# Shaping a nanobody around a CPXCG protein

A loop methionine, which the starting nanobody surrounds with aromatic and small hydrophobic side chains, is the most distinctive residue of this site. It belongs to the target, a CPXCG motif-containing cysteine-rich protein from Eubacteriales (the sequence may be one domain of it). Every structure and binding effect described here is predicted by computation, not measured.

Target: MIKLSSKVQCPYCGENFIVSCNDYVIDESSYEREMGEEIEYTIECEEYACPVCHRHFIFSGSIWEYPVGCENHNEIIVKPYEDYTDIE

Starting nanobody: QVQLQESGGGVVGPGGSLRLACAFSGRSADNYIVAWFRQTPGEERDFVAAIHWAGPQTSYGDFVEGRFTITRDNAKNTVNLQMNFLKPEDTADYYCAAVEINPNHDAPDYWGQGTQVTVSS

Co-folded model of the target and the binder:
């Protein structure tokens, strides 16, 4: 697995930084092309702490590898962490 | 259409250096990744290196181990592969290729004709 990364912006403080996505791959799918496989890595992190403000957010989406060994592009979406009320 | 022309292949001794060039023409290069692959007879193609034309992103195959450097020359509209500390196992046909960023799965990829690199005593 190649190094997977994306530039994201904290939804709370607006700080921009790069996240490593390799630990958050939940699926891989591929499509055969002329240079070999195009690989889509499905990314989901349900709780990530901003390194600046320490509040938690979610990121998810996809990162594509094509040609093999090279990140082609990504589409990563960031959302505020959804809390549910434990007050029952 | 996109056309790719490699140059710079040849014969060198172990530990030697070569510089490959890939001339890109036919269309604007801005939305392309230019890549180098290599192949020996009877083997699958190996990824060597890639560079995003419009961005700073580069990638290298694991076997490169810091010995090769891919760069872009906008004035000559070329991508160059500087190969240092060459080993006999680097002997192969080297191909330039172009890949569109965020392509339709059916979009064509483009290939050069190849240039031979031979590392021998």
């Amino acid at each position: 697995m190649i190094k997977l990364s994306s530039k994201v912006q904290c939804p709370y403080c607006g700080e921009n930084f790069i996240v490593s996505c390799n630990d958050y791959v939940i699926d891989e799918s591929s499509y055969e092309r002329e240079m070999g496989e195009e690989i889509e890595y499905t990314i989901e992190c349900e709780e990530y702490a901003c390194p600046v403000c320490h509040r938690h957010f979610i990121f998810s989406g996809s990162i594509w590898e094509y040609p093999v060994g090279c990140e082609n592009h990504n589409e990563i979406i960031v959302k505020p962490y959804e809390d549910y009320t434990d007050i029952e | 259409q996109v056309q790719l022309q490699e140059s710079g292949g040849g014969v060198v001794g172990p530990g030697g250096s070569l510089r490959l060039a890939c001339a890109f023409s036919g269309r604007s290069a801005d939305n392309y990744i230019v890549a180098w692959f290599r192949q020996t007879p009877g083997e699958e193609r190996d990824f060597v290196a890639a560079i995003h034309w419009a961005g700073p992103q580069t990638s290298y195959g694991d076997f490169v181990e810091g010995r090769f450097t891919i760069t872009r020359d906008n004035a000559k509209n070329t991508v160059n592969l500087q190969m240092n500390f060459l080993k006999p196992e680097d002997t192969a046909d080297y191909y330039c290729a172009a890949v569109e960023i965020n392509p339709n799965h059916d979009a064509p990829d483009y290939w050069g004709q190849g240039t031979q690199v031979t590392v021998s005593s």

Residues are numbered sequentially along each chain, without an antibody scheme. The methionine is target M35, touched by binder F37, A97, V99, D109 and W111. Binder CDR1 and CDR2 meet target C70 to N72, while CDR3 spans target R33, Y66, N72 and H73. Each round changes the reference, the best design so far.

## 1. What do A35V and I101F do together?

The pair ranks worse. Binder V35 in CDR1 now packs on target P67, as does framework F47, and F101 in CDR3 rests on target N72 and H73. Both original residues only grazed these partners, so the added contact does not explain the setback.

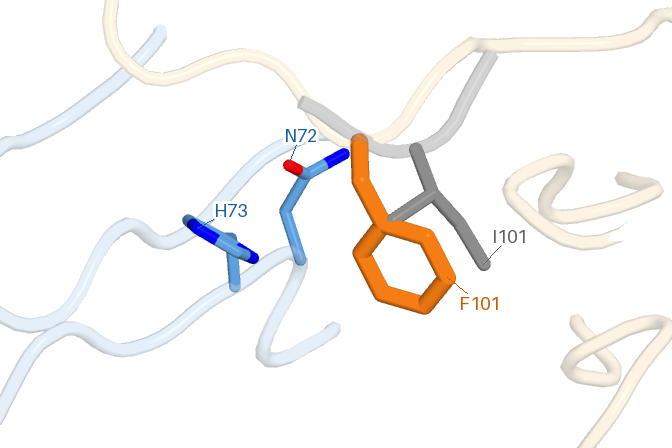
I101F beside target N72 and H73, with the old side chain gray, the new one orange and target residues blue. Throughout, dashed lines are the polar contacts of just the one model drawn; the discussion ignores those that don't recur across predictions.

## 2. How does the design respond to A35Y, A50I, A98Y and H105M?

It ranks far worse, with no reliable pose. Binder A50 lay against target C70, and H105 touched target Y31 and hydrogen-bonded to E38, a bond methionine cannot replace. Enlarging the alanines may also cause crowding, but no single change can be blamed.

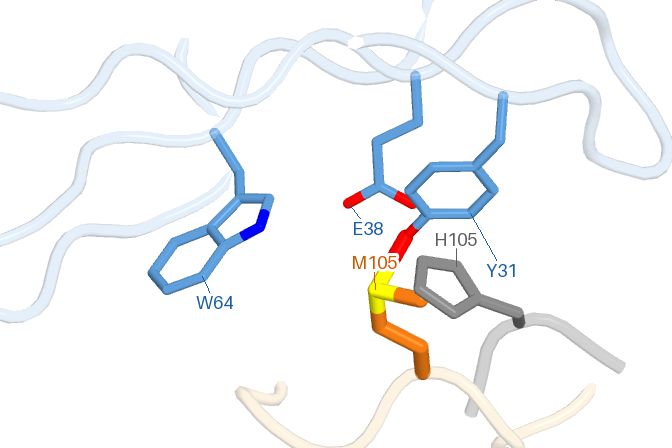
H105M with target Y31, E38 and W64.

## 3. What follows from V99T?

This variant is expected to be a stronger binder and becomes the reference. In CDR3, T99 keeps valine's packing on target M35 and Y66 but loses P67. Threonine has nearly the same shape plus a hydroxyl, which may suit a partly polar setting, though no new bond accounts for the gain.

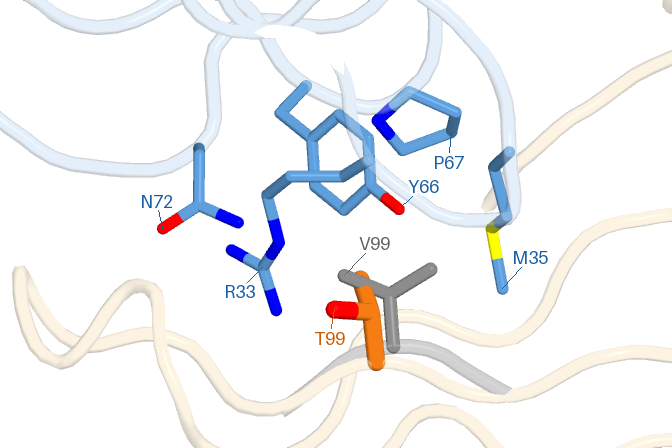
V99T among target R33, M35, Y66, P67 and N72.

## 4. Where do A97T, P103L, N104Q and D106F lead?

These CDR3 changes rank worse, and the nanobody docks differently. Binder 97 loses target M35, 103 loses H73, and 104 loses its faint touch on R33. F106 finds target Y66 and P67, so a new aromatic contact may be competing with the original arrangement.

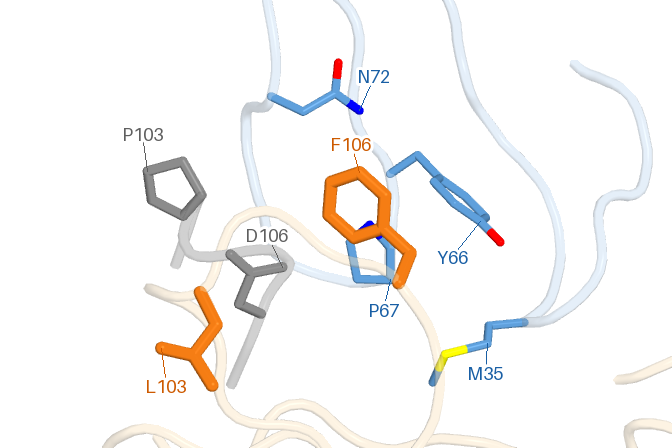
D106F and P103L with target M35, Y66, P67 and N72, the old binder laid onto the new pose.

## 5. What comes of A98R, E100R, I101V and N104R?

The result ranks far worse and has no dependable placement. Binder E100 held target N72 through a backbone hydrogen bond, while the other positions made only glancing contact. So much added bulk and positive charge could disturb the shape of CDR3.

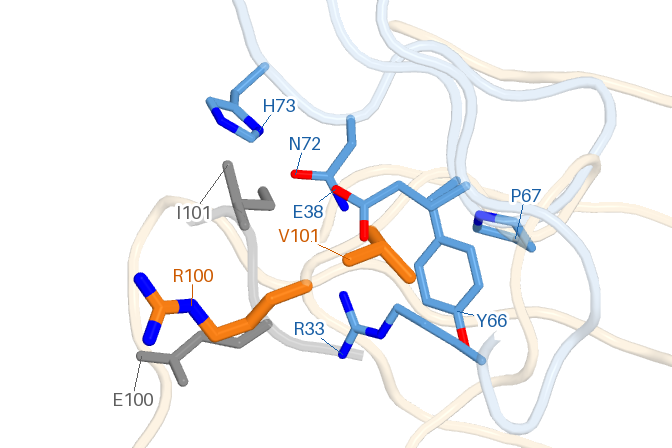
E100R and I101V near target R33, Y66, N72 and H73, the variant laid onto the earlier design's pose.

## 6. How does D106Y fare alone?

It is expected to be a much weaker binder. Aspartate merely brushed target Y31, whereas tyrosine packs on target R33, E38 and Y66 and makes a backbone hydrogen bond with Y66, in a different pose. Recalling F106 in round 4, an aromatic here seems to favor a poorer docking arrangement.

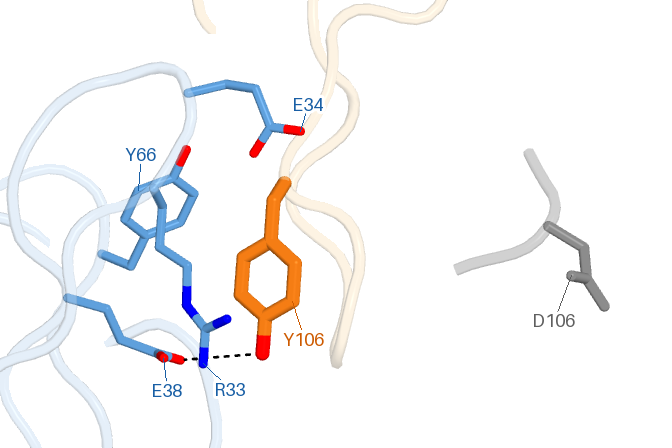
D106Y with target R33, E34, E38 and Y66, the old binder laid onto the new pose.

## 7. What happens with A97F, T99L, N102Q and D109L?

The design ranks far worse, and its pose is uncertain. Binder 97 and 99 both grow beside target M35, and N102, whose backbone bonded to target N72, lengthens. Leucine cannot reproduce D109's salt bridge to target R33 or hydrogen bond to Y66. Any of these could contribute.

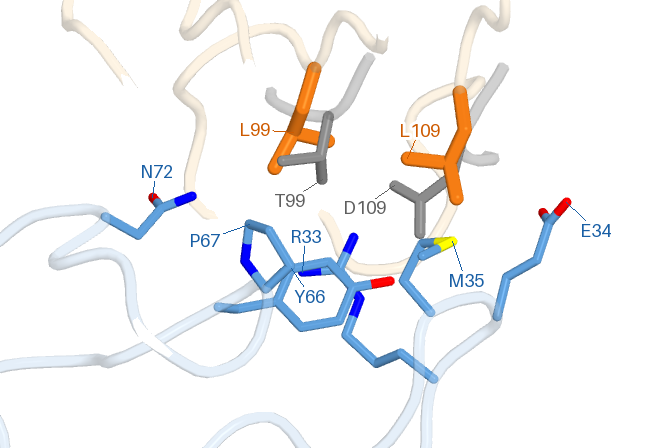
D109L and T99L with target R33, E34, M35, Y66, P67 and N72.

## 8. What does T99E bring?

It is predicted to destabilize the complex greatly. E99 still packs on target M35 and Y66 and adds a hydrogen bond to N72, while binder H105 reaches target W64. However, binder H52 and N102 both lose their hold on N72. A long, charged side chain probably fits this spot poorly and displaces its neighbors.

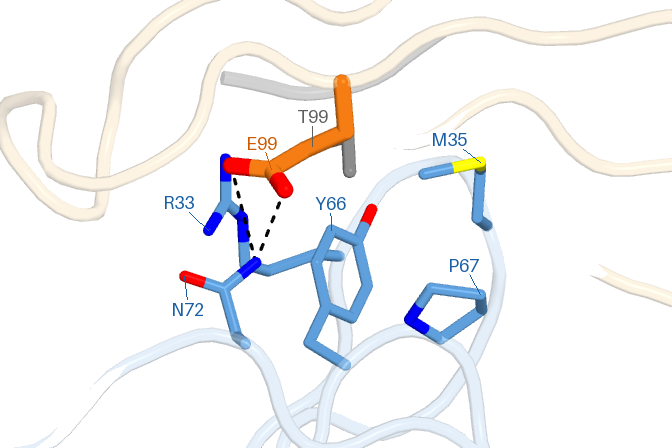
T99E among target R33, M35, Y66, P67 and N72.

## 9. What is the effect of I101Y?

It ranks far worse, leaving no credible pose. Isoleucine hardly touched target N72 and H73, so lost contacts offer little explanation. Since F101 also appeared in a poorer design, a large ring may interfere with the loop's shape.

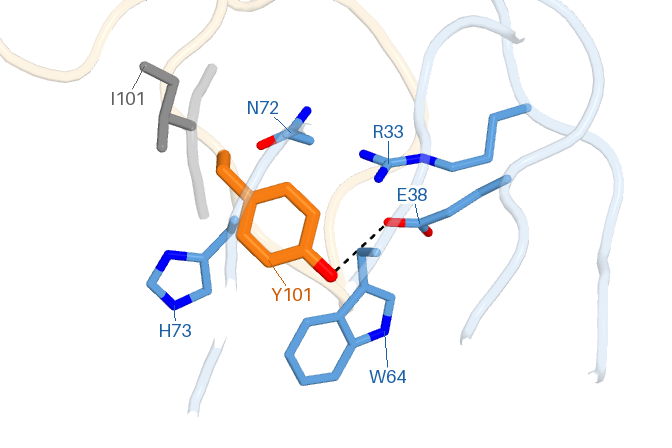
I101Y near target R33, E38, W64, N72 and H73.

## 10. How do H52N and D106P compare with the reference?

They rank about the same, and the reference stays. In CDR2, N52 only skims target E71, giving up histidine's bond to that backbone and its packing on N72. P106 has no lasting contact. Binder S59 shifts from target C70 to G69, and binder P103 and H105 leave target H73 and Y31. These losses are either cheap or offset.

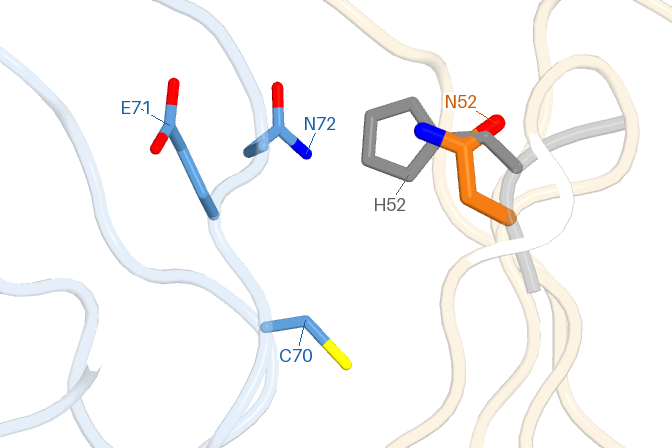
H52N beside target C70, E71 and N72.

## 11. What results from I33V, H52N, N102T and N104D?

This set ranks far worse and adopts another pose. Binder 33 moves from target C70 and N72 to P67, and 52 moves from E71 and N72 to V68 and G69. T102 loses the backbone bond to target N72, which D104 only grazes. Loosening several holds on N72 may let the nanobody slide.

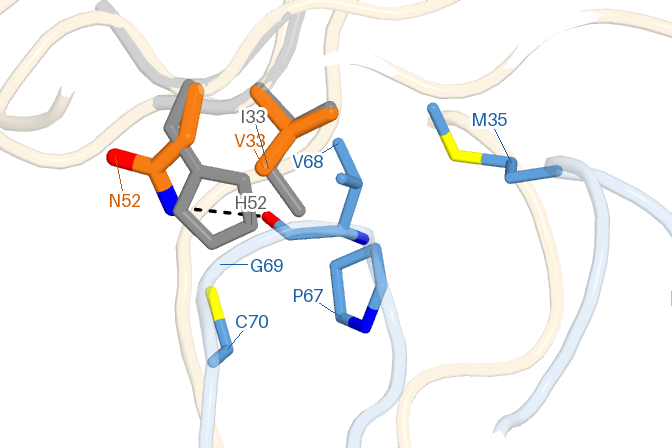
I33V and H52N with target M35 and P67 to C70, the old binder laid onto the new pose.

## 12. How do A97G, I101V, N102R and P108K perform?

Together they are predicted to stabilize the complex, and they carry forward. G97 eases away from target M35, V101 still skims target N72 and H73, and R102 retains the backbone bond to N72. K108, unlike proline, brushes target R33. Extra room or positive charge near an acidic target may help, but neither is tested separately.

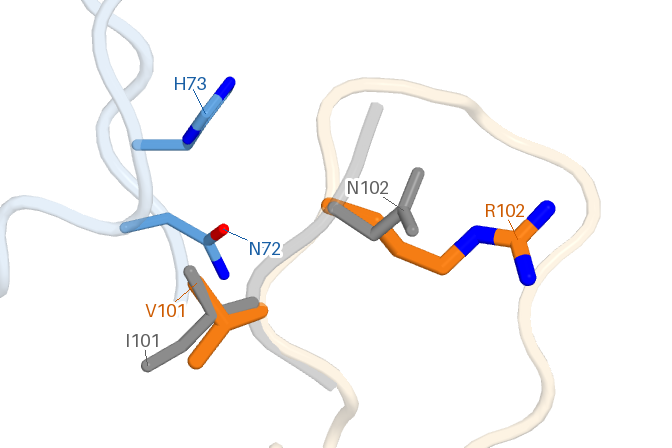
N102R and I101V beside target N72 and H73.

## 13. What do S59I, R102Y, P103R and Y110F produce?

They give an expected weaker binder. I59 trades serine's bond to the target G69 backbone for packing, and binder A50 loses target C70. Y102 drops the backbone bond to target N72, while F110 remains marginal at M35. R103 swaps packing on target W64 and H73 for a backbone bond to H73, and binder T99 bonds to target R33, apparently without making up the losses.

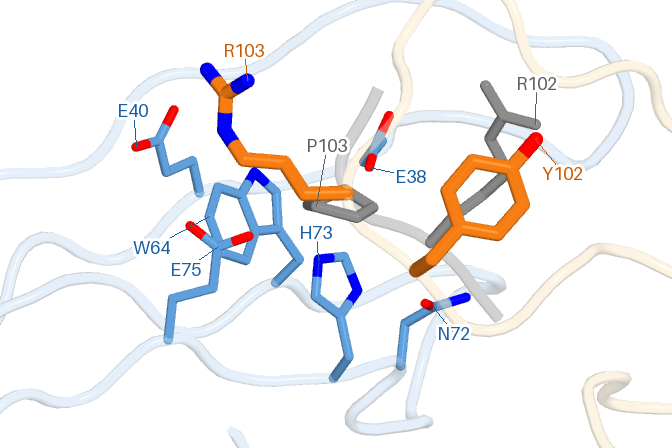
P103R and R102Y near target E38, W64, N72, H73 and E75.

## 14. What does G97L do?

It ranks far worse. Leucine packs on target M35, which glycine scarcely touched, but binder T99 loses M35. Binder P103 moves from target W64 to R33, and F37 gains target P67. Bulk at 97 probably unseats the methionine, consistent with the poorer designs carrying T97 or F97.

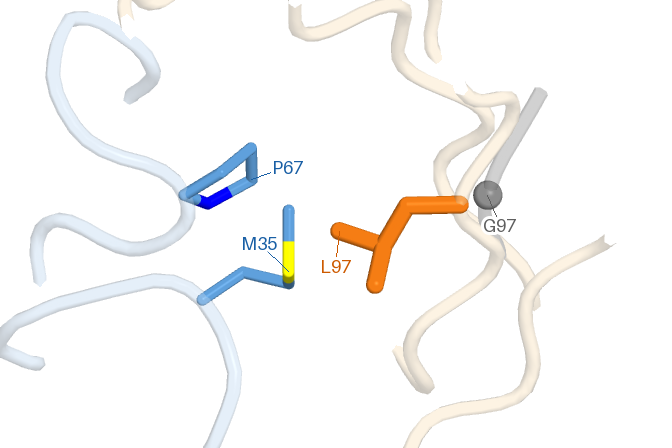
G97L beside target M35 and P67.

## 15. Where do S59A and D106P leave the design?

The pair ranks better and becomes the reference. A59 keeps target C70 without the bond to G69, and binder R102 gains a bond to the target N74 backbone. Binder P103, H105 and A107 lose contacts with target W64, Y31 and R33, respectively. Like aspartate, P106 makes no sustained contact, so any benefit from it may come from stiffening CDR3.

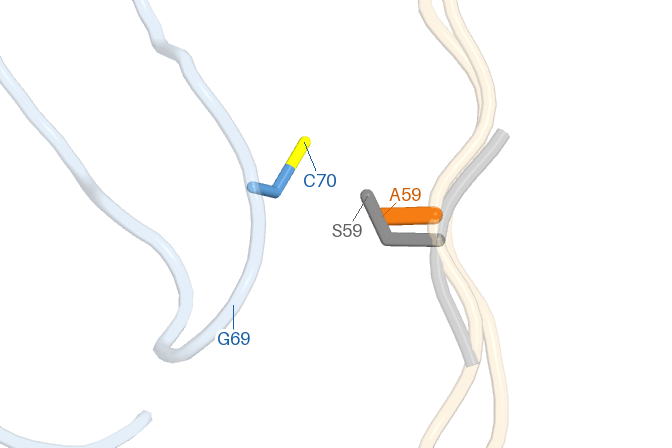
S59A beside target G69 and C70.

## 16. What difference does D109E make?

It is predicted to destabilize the complex. Glutamate preserves the salt bridge to target R33, the hydrogen bond to Y66, and packing on M35 and Y66. It also packs against target E34, already a nearby like charge, so the extra length may increase repulsion.

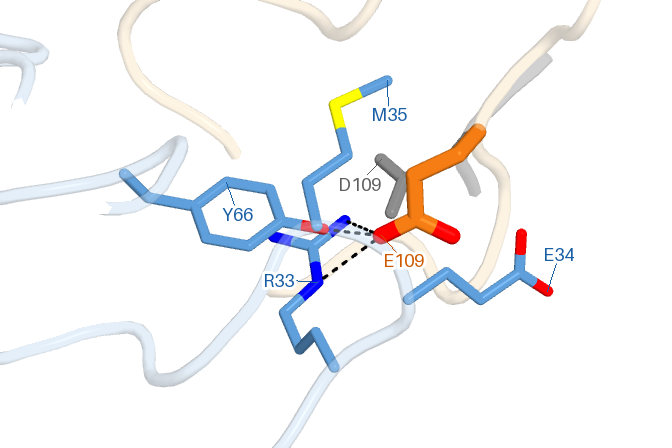
D109E among target R33, E34, M35 and Y66.

## What this target wants

The best design comes from round 15 and ranks far better than the start, with a confidently predicted interface. It carries S59A, A97G, V99T, I101V, N102R, D106P and P108K.

Final nanobody: QVQLQESGGGVVGPGGSLRLACAFSGRSADNYIVAWFRQTPGEERDFVAAIHWAGPQTAYGDFVEGRFTITRDNAKNTVNLQMNFLKPEDTADYYCGATEVRPNHPAKDYWGQGTQVTVSS

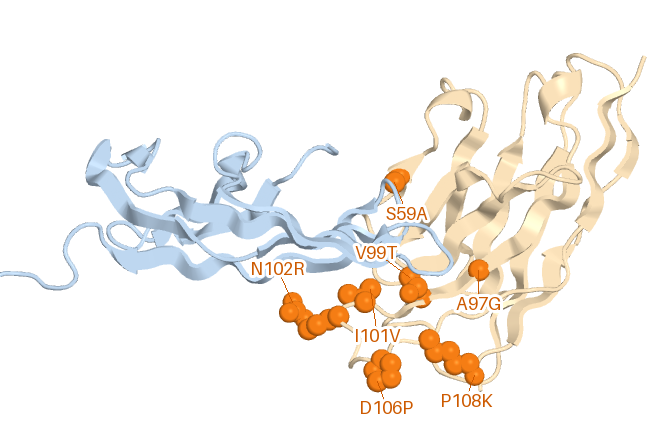
The whole final complex, with the target pale blue, the binder pale orange and side chains that differ from the start as orange spheres.

Around target M35, the predictions favor framework aromatics F37 and W111, a tiny residue at binder 97, and compact threonine at 99, which in the final model also bonds to target R33. Binder 109 does better as aspartate than glutamate, pairing with target R33 and Y66 while sitting near E34.

Along target V68 to E75, the favored design packs binder F47 on V68, and I33, A50 and A59 on C70. Binder H52 bonds to the target E71 backbone, though it may be replaceable. The backbones of binder 100 and 102 hold target N72, and R102 reaches target E75 with a salt bridge.

The predictions disfavor bulk at binder 97, long or charged side chains at 99, and aromatics at 101 or 106. Above all, they discourage new contacts that come at the cost of the fit around target M35 and N72.